# Side-chain replacements in a minibinder for a Hoeflea DUF1320 protein

The target is a DUF1320 domain-containing protein from Hoeflea.

Target sequence: MTNPIVTIDDLQTRIGGRELLQLAGVGNLNDDDGRVLHEPRLNEEISFASQLISGYLATRYPAIATLEAASQPDLIKGYAADIVRYRLRARSGDRNTVTEEVRKRYEDAIGWLKDVARGRANADLEELQANAKGSSQTGDVRTYQPAARAPGILEGWR

Starting binder sequence: SDLEEDLRQLFNLVKGFLNYVESFIENNGEEPPEEDIEDFIESIEESVEEIREYLREEIRRHQ

Modelled complex:
Amino acid sequence: MTNPIVTIDDLQTRIGGRELLQLAGVGNLNDDDGRVLHEPRLNEEISFASQLISGYLATRYPAIATLEAASQPDLIKGYAADIVRYRLRARSGDRNTVTEEVRKRYEDAIGWLKDVARGRANADLEELQANAKGSSQTGDVRTYQPAARAPGILEGWR
Amino acid sequence: SDLEEDLRQLFNLVKGFLNYVESFIENNGEEPPEEDIEDFIESIEESVEEIREYLREEIRRHQ
């Protein structure tokens, strides 16, 4: 299990409390004081973003999976929030809630993760190197779980 | 090797997907809808395609 990269408080700061309440709130829409955040839905999206980011980065930066959200790099938390914002807007049911800016931020986050995963960029961020002397920057072939089974999409390699 | 690292990367993406699905089922008692997983599946498919392209280039380079 990967620790959450962002908290709901982080989402409120990075996306904005009003927008977050519109996208993931429950209660009376005509009375903002009576509308509250739907935390289970937000935690599901936090889990999605956290697992995706860790999937891309954990090979080279294994600390990503174990750091507490407060200790994650601001850049990574910003990308996580961009992923959550995109997905909340895509599923809001309203037309045009995924604006060009929101889509671009999502695509940029995914593009950066791909670049780091393939060695075309680096995430040499201070927070990810907290145990640098005990961790390899180049990755170690033994950083994966030995007992993990490849899903069916990998059967053709064996 | 570059292939070994690419395979490890693919493995970590699939592991992340499994972790997400397991957490969703644990919290909701049901599997995530197809719409909710499509972005993750796309990332896995792109990783597989990048590995395939690497192998095609290696074969071509050694011809």
């Amino acid at each position: 299990m990967t620790n959450p990269i962002v908290t709901i408080d982080d989402l409120q700061t990075r996306i904005g409390g009003r927008e977050l309440l519109q996208l993931a709130g429950v209660g009376n829409l005509n009375d903002d004081d009576g509308r509250v955040l739907h935390e289970p839905r937000l935690n599901e999206e936090i889990s999605f973003a956290s697992q995706l980011i860790s999937g891309y980065l954990a090979t080279r930066y294994p600390a990503i999976a174990t750091l507490e959200a407060a200790s994650q790099p601001d850049l990574i938390k910003g990308y996580a929030a961009d992923i959550v914002r995109y997905r909340l807007r895509a599923r809001s049911g309203d037309r045009n809630t995924v604006t060009e800016e929101v889509r671009k931020r999502y695509e940029d986050a995914i593009g950066w993760l791909k670049d780091v995963a393939r060695g075309r960029a680096n995430a040499d961020l201070e927070e990810l190197q907290a145990n640098a002397k005990g961790s390899s920057q180049t990755g170690d072939v033994r950083t994966y779980q030995p007992a993990a089974r490849a899903p069916g999409i990998l059967e053709g390699w064996r | 090797s570059d292939l070994e690292e690419d395979l490890r990367q693919l493995f970590n993406l699939v592991k992340g997907f499994l972790n997400y699905v397991e957490s969703f089922i644990e919290n909701n008692g049901e599997e995530p809808p197809e719409e909710d997983i499509e972005d993750f599946i796309e990332s896995i498919e792109e990783s597989v395609e990048e590995i395939r392209e690497y192998l095609r280039e290696e074969i071509r380079r050694h011809q």

Every structure here, and every gain, loss or lack of change, is a computational estimate rather than a measurement.

## V14H/F24H

With the starting binder as the template, V14H/F24H has a negative predicted effect. Binder F24 packs against target E44, and histidine keeps that contact while adding a hydrogen bond. Position 14 has no stable contact with either side chain. The binder shifts, gaining hydrogen bonds from its Q9 and N27 to target R118 and E44, while its E50 stops packing against R118. Extra hydrogen bonds evidently do not guarantee a better design.

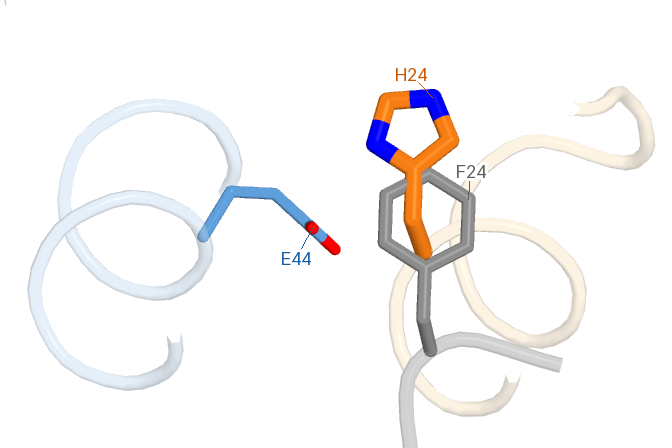
F24H beside target E44, with the old side chain in gray, the new one in orange and target residues in blue. In every panel, a dashed line is a polar contact in that particular model; the text goes by what most predictions agree on, which may be fewer bonds.

## R8Y/F24S

For R8Y/F24S, the predicted effect is negative. Binder R8 only grazes target T59, D140 and T143, whereas tyrosine packs against target Y144. Serine at 24, like histidine, touches target E44 and hydrogen-bonds to it, and the binder again moves. The larger phenylalanine surface may be worth more than that bond, but neither replacement is tested alone.

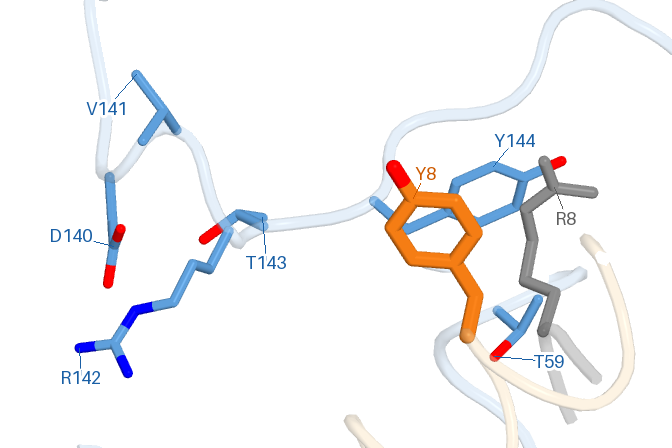
R8Y with target T59 and the stretch from D140 to Y144.

## Q9K/F24H

Q9K/F24H has a strongly negative predicted effect. Binder Q9 rests on target A117, and lysine keeps this contact and also reaches Y56. Histidine at 24 hydrogen-bonds to target E44 but no longer packs against it. A positive charge may be unwelcome at 9, near target R118, although F24H could account for part of the loss.

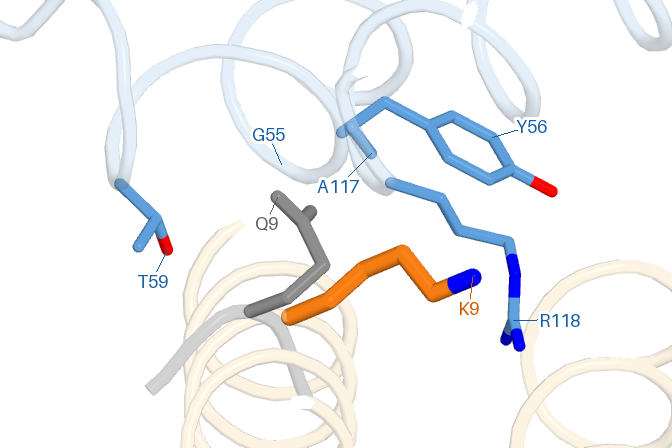
Q9K among target G55, Y56, T59, A117 and R118.

## V14I/G16D

The prediction for V14I/G16D is strongly negative, and the mutant cannot be placed reliably on the target. In the template, V14 makes no lasting contact and G16 brushes target Q51. Glycine lets a helix approach another surface closely, so aspartate could crowd this spot and force a charge into it. That remains an inference, with V14I also present.

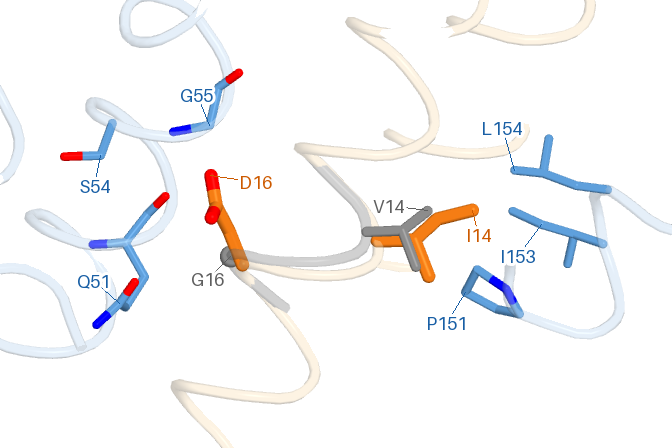
G16D and V14I overlaid on the template's pose, with target Q51, S54, G55, P151, I153 and L154.

## F11R/D36S

Combining F11R with D36S gives a strongly negative predicted effect. Binder D36 forms a salt bridge with target R91 and a backbone hydrogen bond with R87. Serine keeps neither and only skims target L52, with the binder now in a different pose. Position 11 has no stable target contact before or after. Losing an acid beside the arginines is a plausible cause, though F11R might also disturb the binder itself.

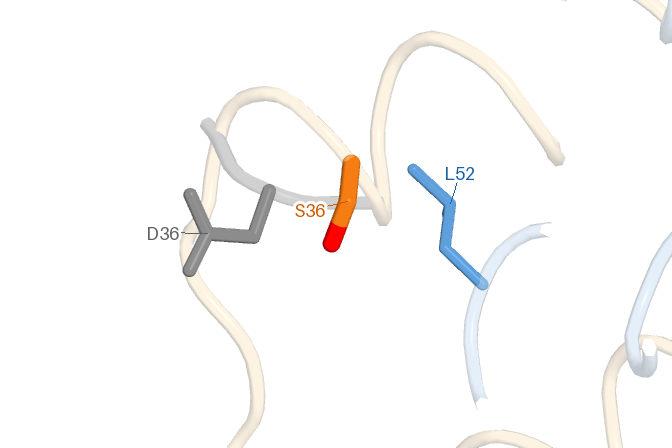
D36S near target L52, with the template overlaid on the mutant's pose.

## F40I/S47Q

F40I/S47Q comes out strongly negative in the prediction. Binder F40 spans target F48, Q51 and L52, while isoleucine reaches only F48. Glutamine at binder position 47 picks up target Y56, where serine had no stable contact.

The binder slides: its L13 trades target Y56 for L52, its F17 meets F48, and its Q9 hydrogen-bonds to the A117 backbone. Binder N12 and N19 lose their packing against target G55 and Q51. The broad ring at 40 probably fills this partly hydrophobic surface better than a short, branched side chain.

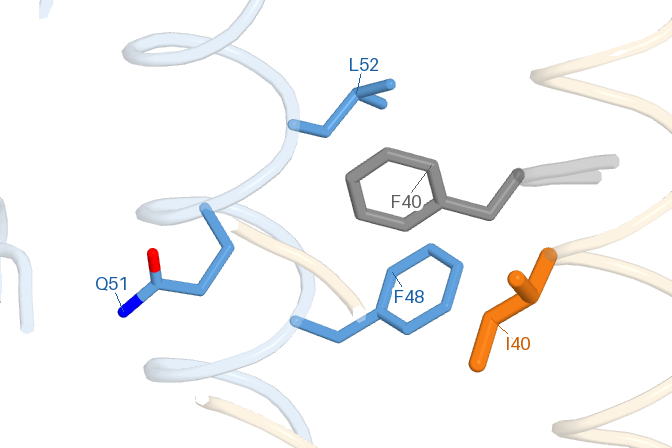
F40I against target F48, Q51 and L52.

## E35L/E50L

The predicted effect of E35L/E50L is strongly negative. Leucine at 35 preserves the glutamate's packing and backbone hydrogen bond with target R91. At 50, however, the binder's glutamate packs against target R118 and forms a salt bridge with it, while leucine hardly reaches it. The pose also shifts. The visible loss is at 50, but both replacements remove negative charge near arginines, so both may matter.

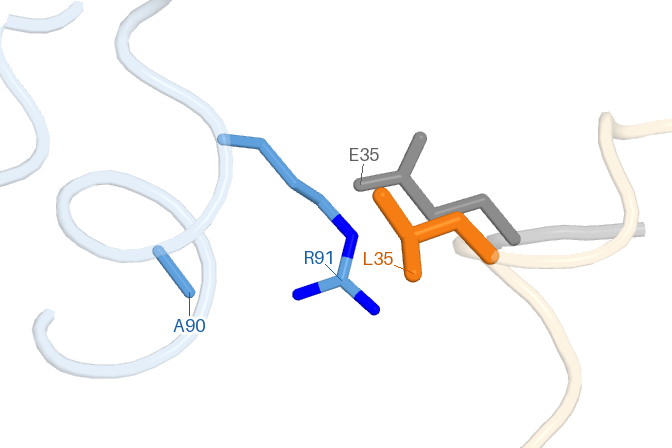
E35L next to target A90 and R91.

## D36E/L55I

With D36E/L55I, the predicted effect is strongly negative and no dependable binding pose emerges. Glutamate retains the charge of binder D36, but its extra length may spoil the fit against target R87 and R91. Binder L55 has no stable target contact, although isoleucine there could alter how the binder's helices pack. Even two conservative replacements can be costly together.

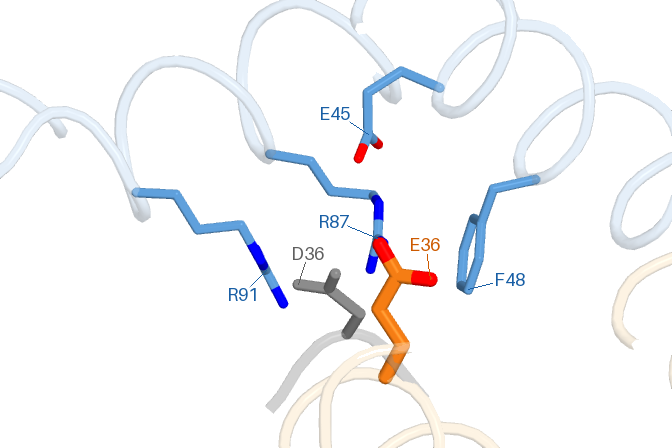
D36E overlaid on the template's pose, among target E45, F48, R87 and R91.

## L3G/L13Q

L3G/L13Q carries a strongly negative predicted effect. Binder L13 lies against target G55 and Y56, and glutamine retains only G55. As the binder shifts, its S43 loses the hydrogen bond to Y56, and its D36 exchanges the backbone hydrogen bond with target R87 for a salt bridge. A polar amide probably suits this patch less well than leucine. Position 3 stays out of stable contact, but glycine could loosen the first helix.

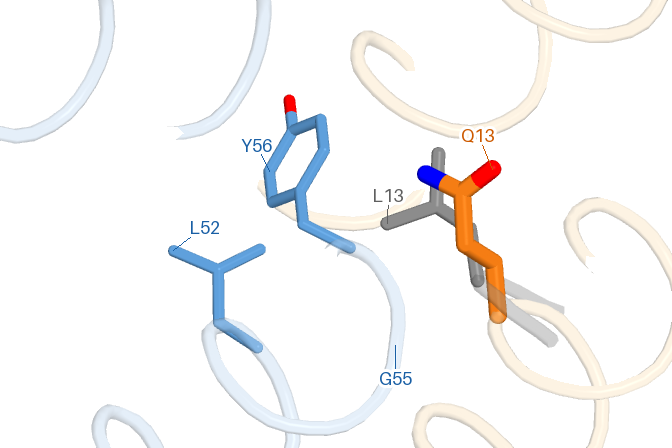
L13Q beside target L52, G55 and Y56.

## G16K/I44L

For G16K/I44L, the prediction is strongly negative, leaving the binder's placement uncertain. Binder I44 has no stable target contact in the template, while G16 sits just at target Q51. Since mutants with either charge at 16 fare badly, lack of room is a reasonable shared explanation, though each carries a second replacement.

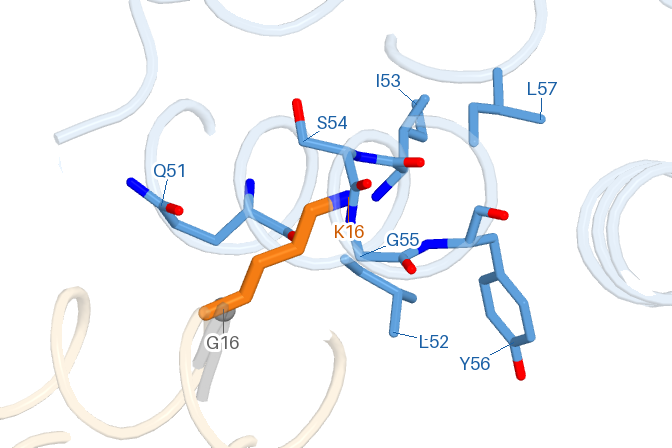
G16K overlaid on the template's pose, along target residues Q51 to L57.

## K15Y/S43W

A strongly negative predicted effect follows from K15Y/S43W, and the model finds no convincing complex. In the template, S43 both packs against target Y56 and hydrogen-bonds to it, whereas K15 makes no lasting contact. Tryptophan removes the small hydroxyl and adds a bulky ring system, which may not fit where the two proteins already meet.

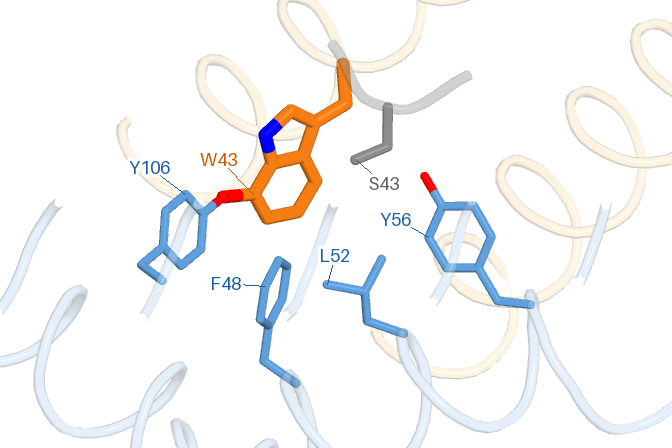
S43W with target F48, L52, Y56 and Y106.

## K15H/D36N

K15H/D36N has a strongly negative predicted effect, with no trustworthy pose. Asparagine is about the size of binder D36 but lacks the charge for its salt bridge with target R91. Together with the serine and glutamate mutants, this suggests that both charge and length matter at 36. Binder K15 has no stable target contact, yet both mutants replacing it do poorly, so it cannot be dismissed.

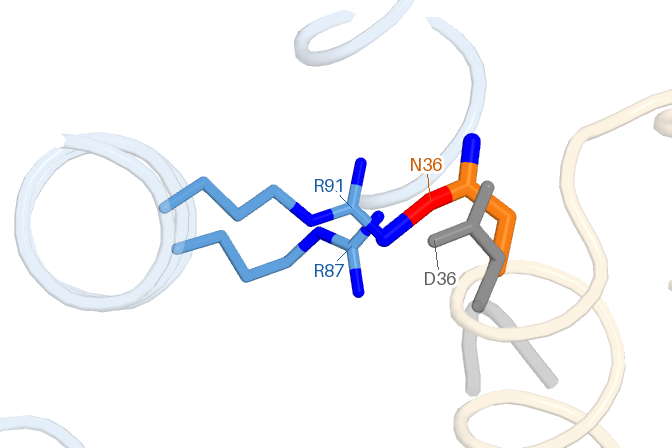
D36N facing target R87 and R91.

## D39L/F40V

The predicted effect of D39L/F40V is strongly negative, and the binder has no well-defined position. Template D39 packs against target F48 and forms a salt bridge with R87, which leucine cannot do. Valine is also much smaller than the F40 ring that covers target F48, Q51 and L52. The mutant likely weakens charge pairing and packing in the same small area.

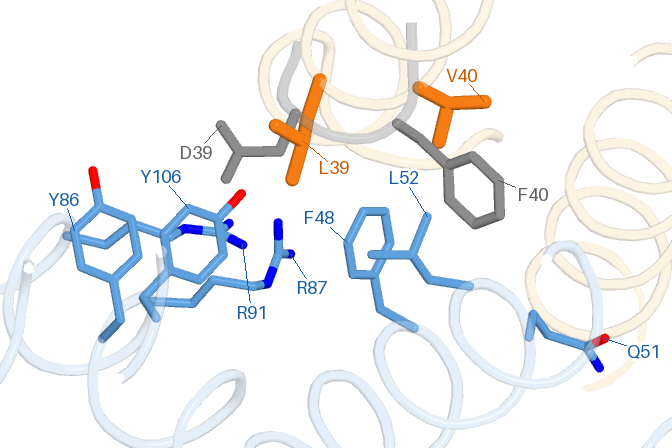
D39L and F40V with target F48, Q51, L52, Y86, R87, R91 and Y106.

## D6S/Y20F

D6S/Y20F yields a strongly negative predicted effect and no reliable pose. Binder Y20 packs against target S47, F48 and Q51, and phenylalanine removes only its hydroxyl, which has no identified hydrogen bond to the target. Binder D6 has no stable contact in the template. The contacts do not explain a loss this large.

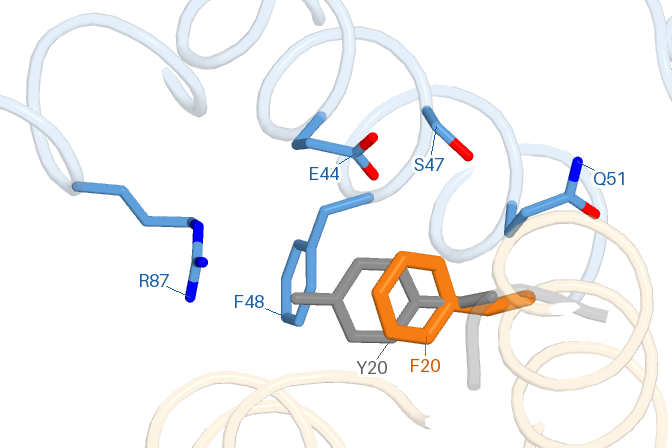
Y20F among target E44, S47, F48, Q51 and R87.

## E26K/P33S

For E26K/P33S, the predicted effect is positive, and this mutant becomes the template. Position 26 has no stable target contact as glutamate or lysine. Replacing P33, in the loop between the binder's helices, with serine adds only a glancing contact with target R91. The contacts say little about the gain, which might come from altered loop flexibility or charge balance within the binder.

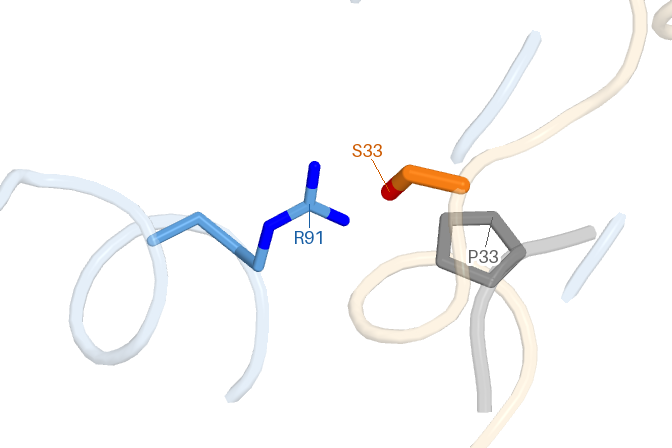
P33S near target R91.

## Q9I/H62F

Added to the E26K/P33S template, Q9I/H62F has a positive predicted effect and is kept. Binder Q9 packs against target A117 alone, while isoleucine contacts both A117 and R118. Binder R8 now packs against target T59, although binder E50 loses its salt bridge with R118. Position 62 has no stable contact either way.

Isoleucine plausibly suits the alanine and the nonpolar part of the arginine side chain, without the charge that lysine brought to position 9. H62F may still contribute through the binder's own structure.

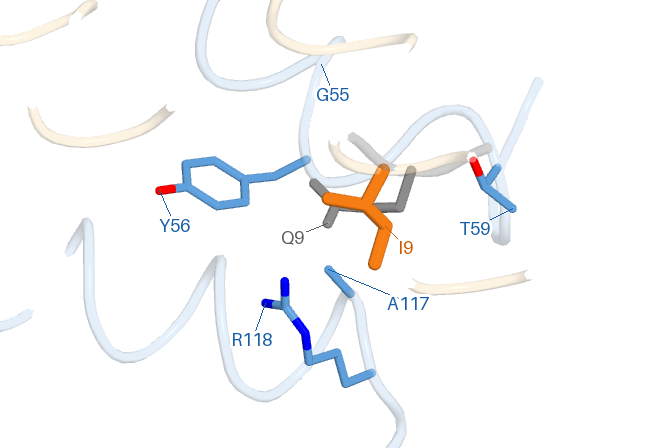
Q9I among target G55, Y56, T59, A117 and R118.

## The resulting design and what the target favors

The best design overall is Q9I/E26K/P33S/H62F. It is predicted to be far better than the starting binder, with a confidently modelled interface.

Final binder sequence: SDLEEDLRILFNLVKGFLNYVESFIKNNGEEPSEEDIEDFIESIEESVEEIREYLREEIRRFQ

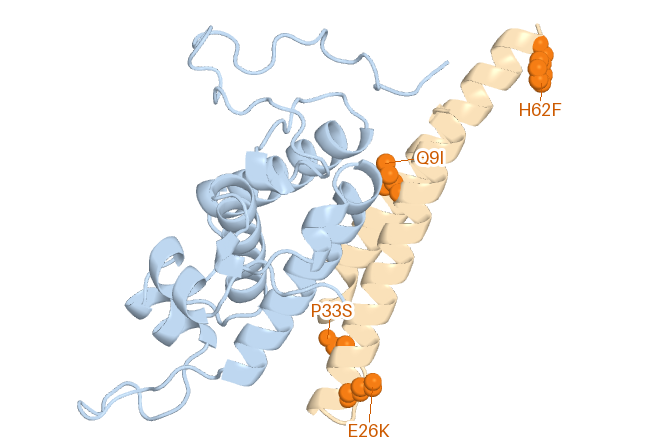
The whole final complex, with the target in pale blue, the binder in pale orange and the side chains that differ from the start as orange spheres.

The predictions favor close packing along the target helix that carries F48, Q51, L52, G55 and Y56. The binder supplies aromatic rings at Y20 and F40, a hydrophobic side chain at L13, and small residues at G16 and S43, the latter hydrogen-bonding to target Y56. At the margins, binder I9 covers target A117 and R118, and F24 rests on E44. Binder N12 and N28 hydrogen-bond to target T59 and E44, respectively.

Around that center, the predictions favor acids facing the target's basic residues. In the final model, binder D36 pairs with target R41 and R91, despite lying near the like-charged E45, and binder D39 pairs with R87. Binder E5, D6, E46 and E50 form salt bridges with target R60, R118, K114 and R120, respectively.

The modelled results argue against shrinking F40, enlarging G16 or S43, making L13 or F24 polar, putting lysine at 9, changing the length of D36, or removing acids that face arginines. Y20 is also safest left intact. Because every mutant carries two replacements, these preferences for individual positions remain inferences.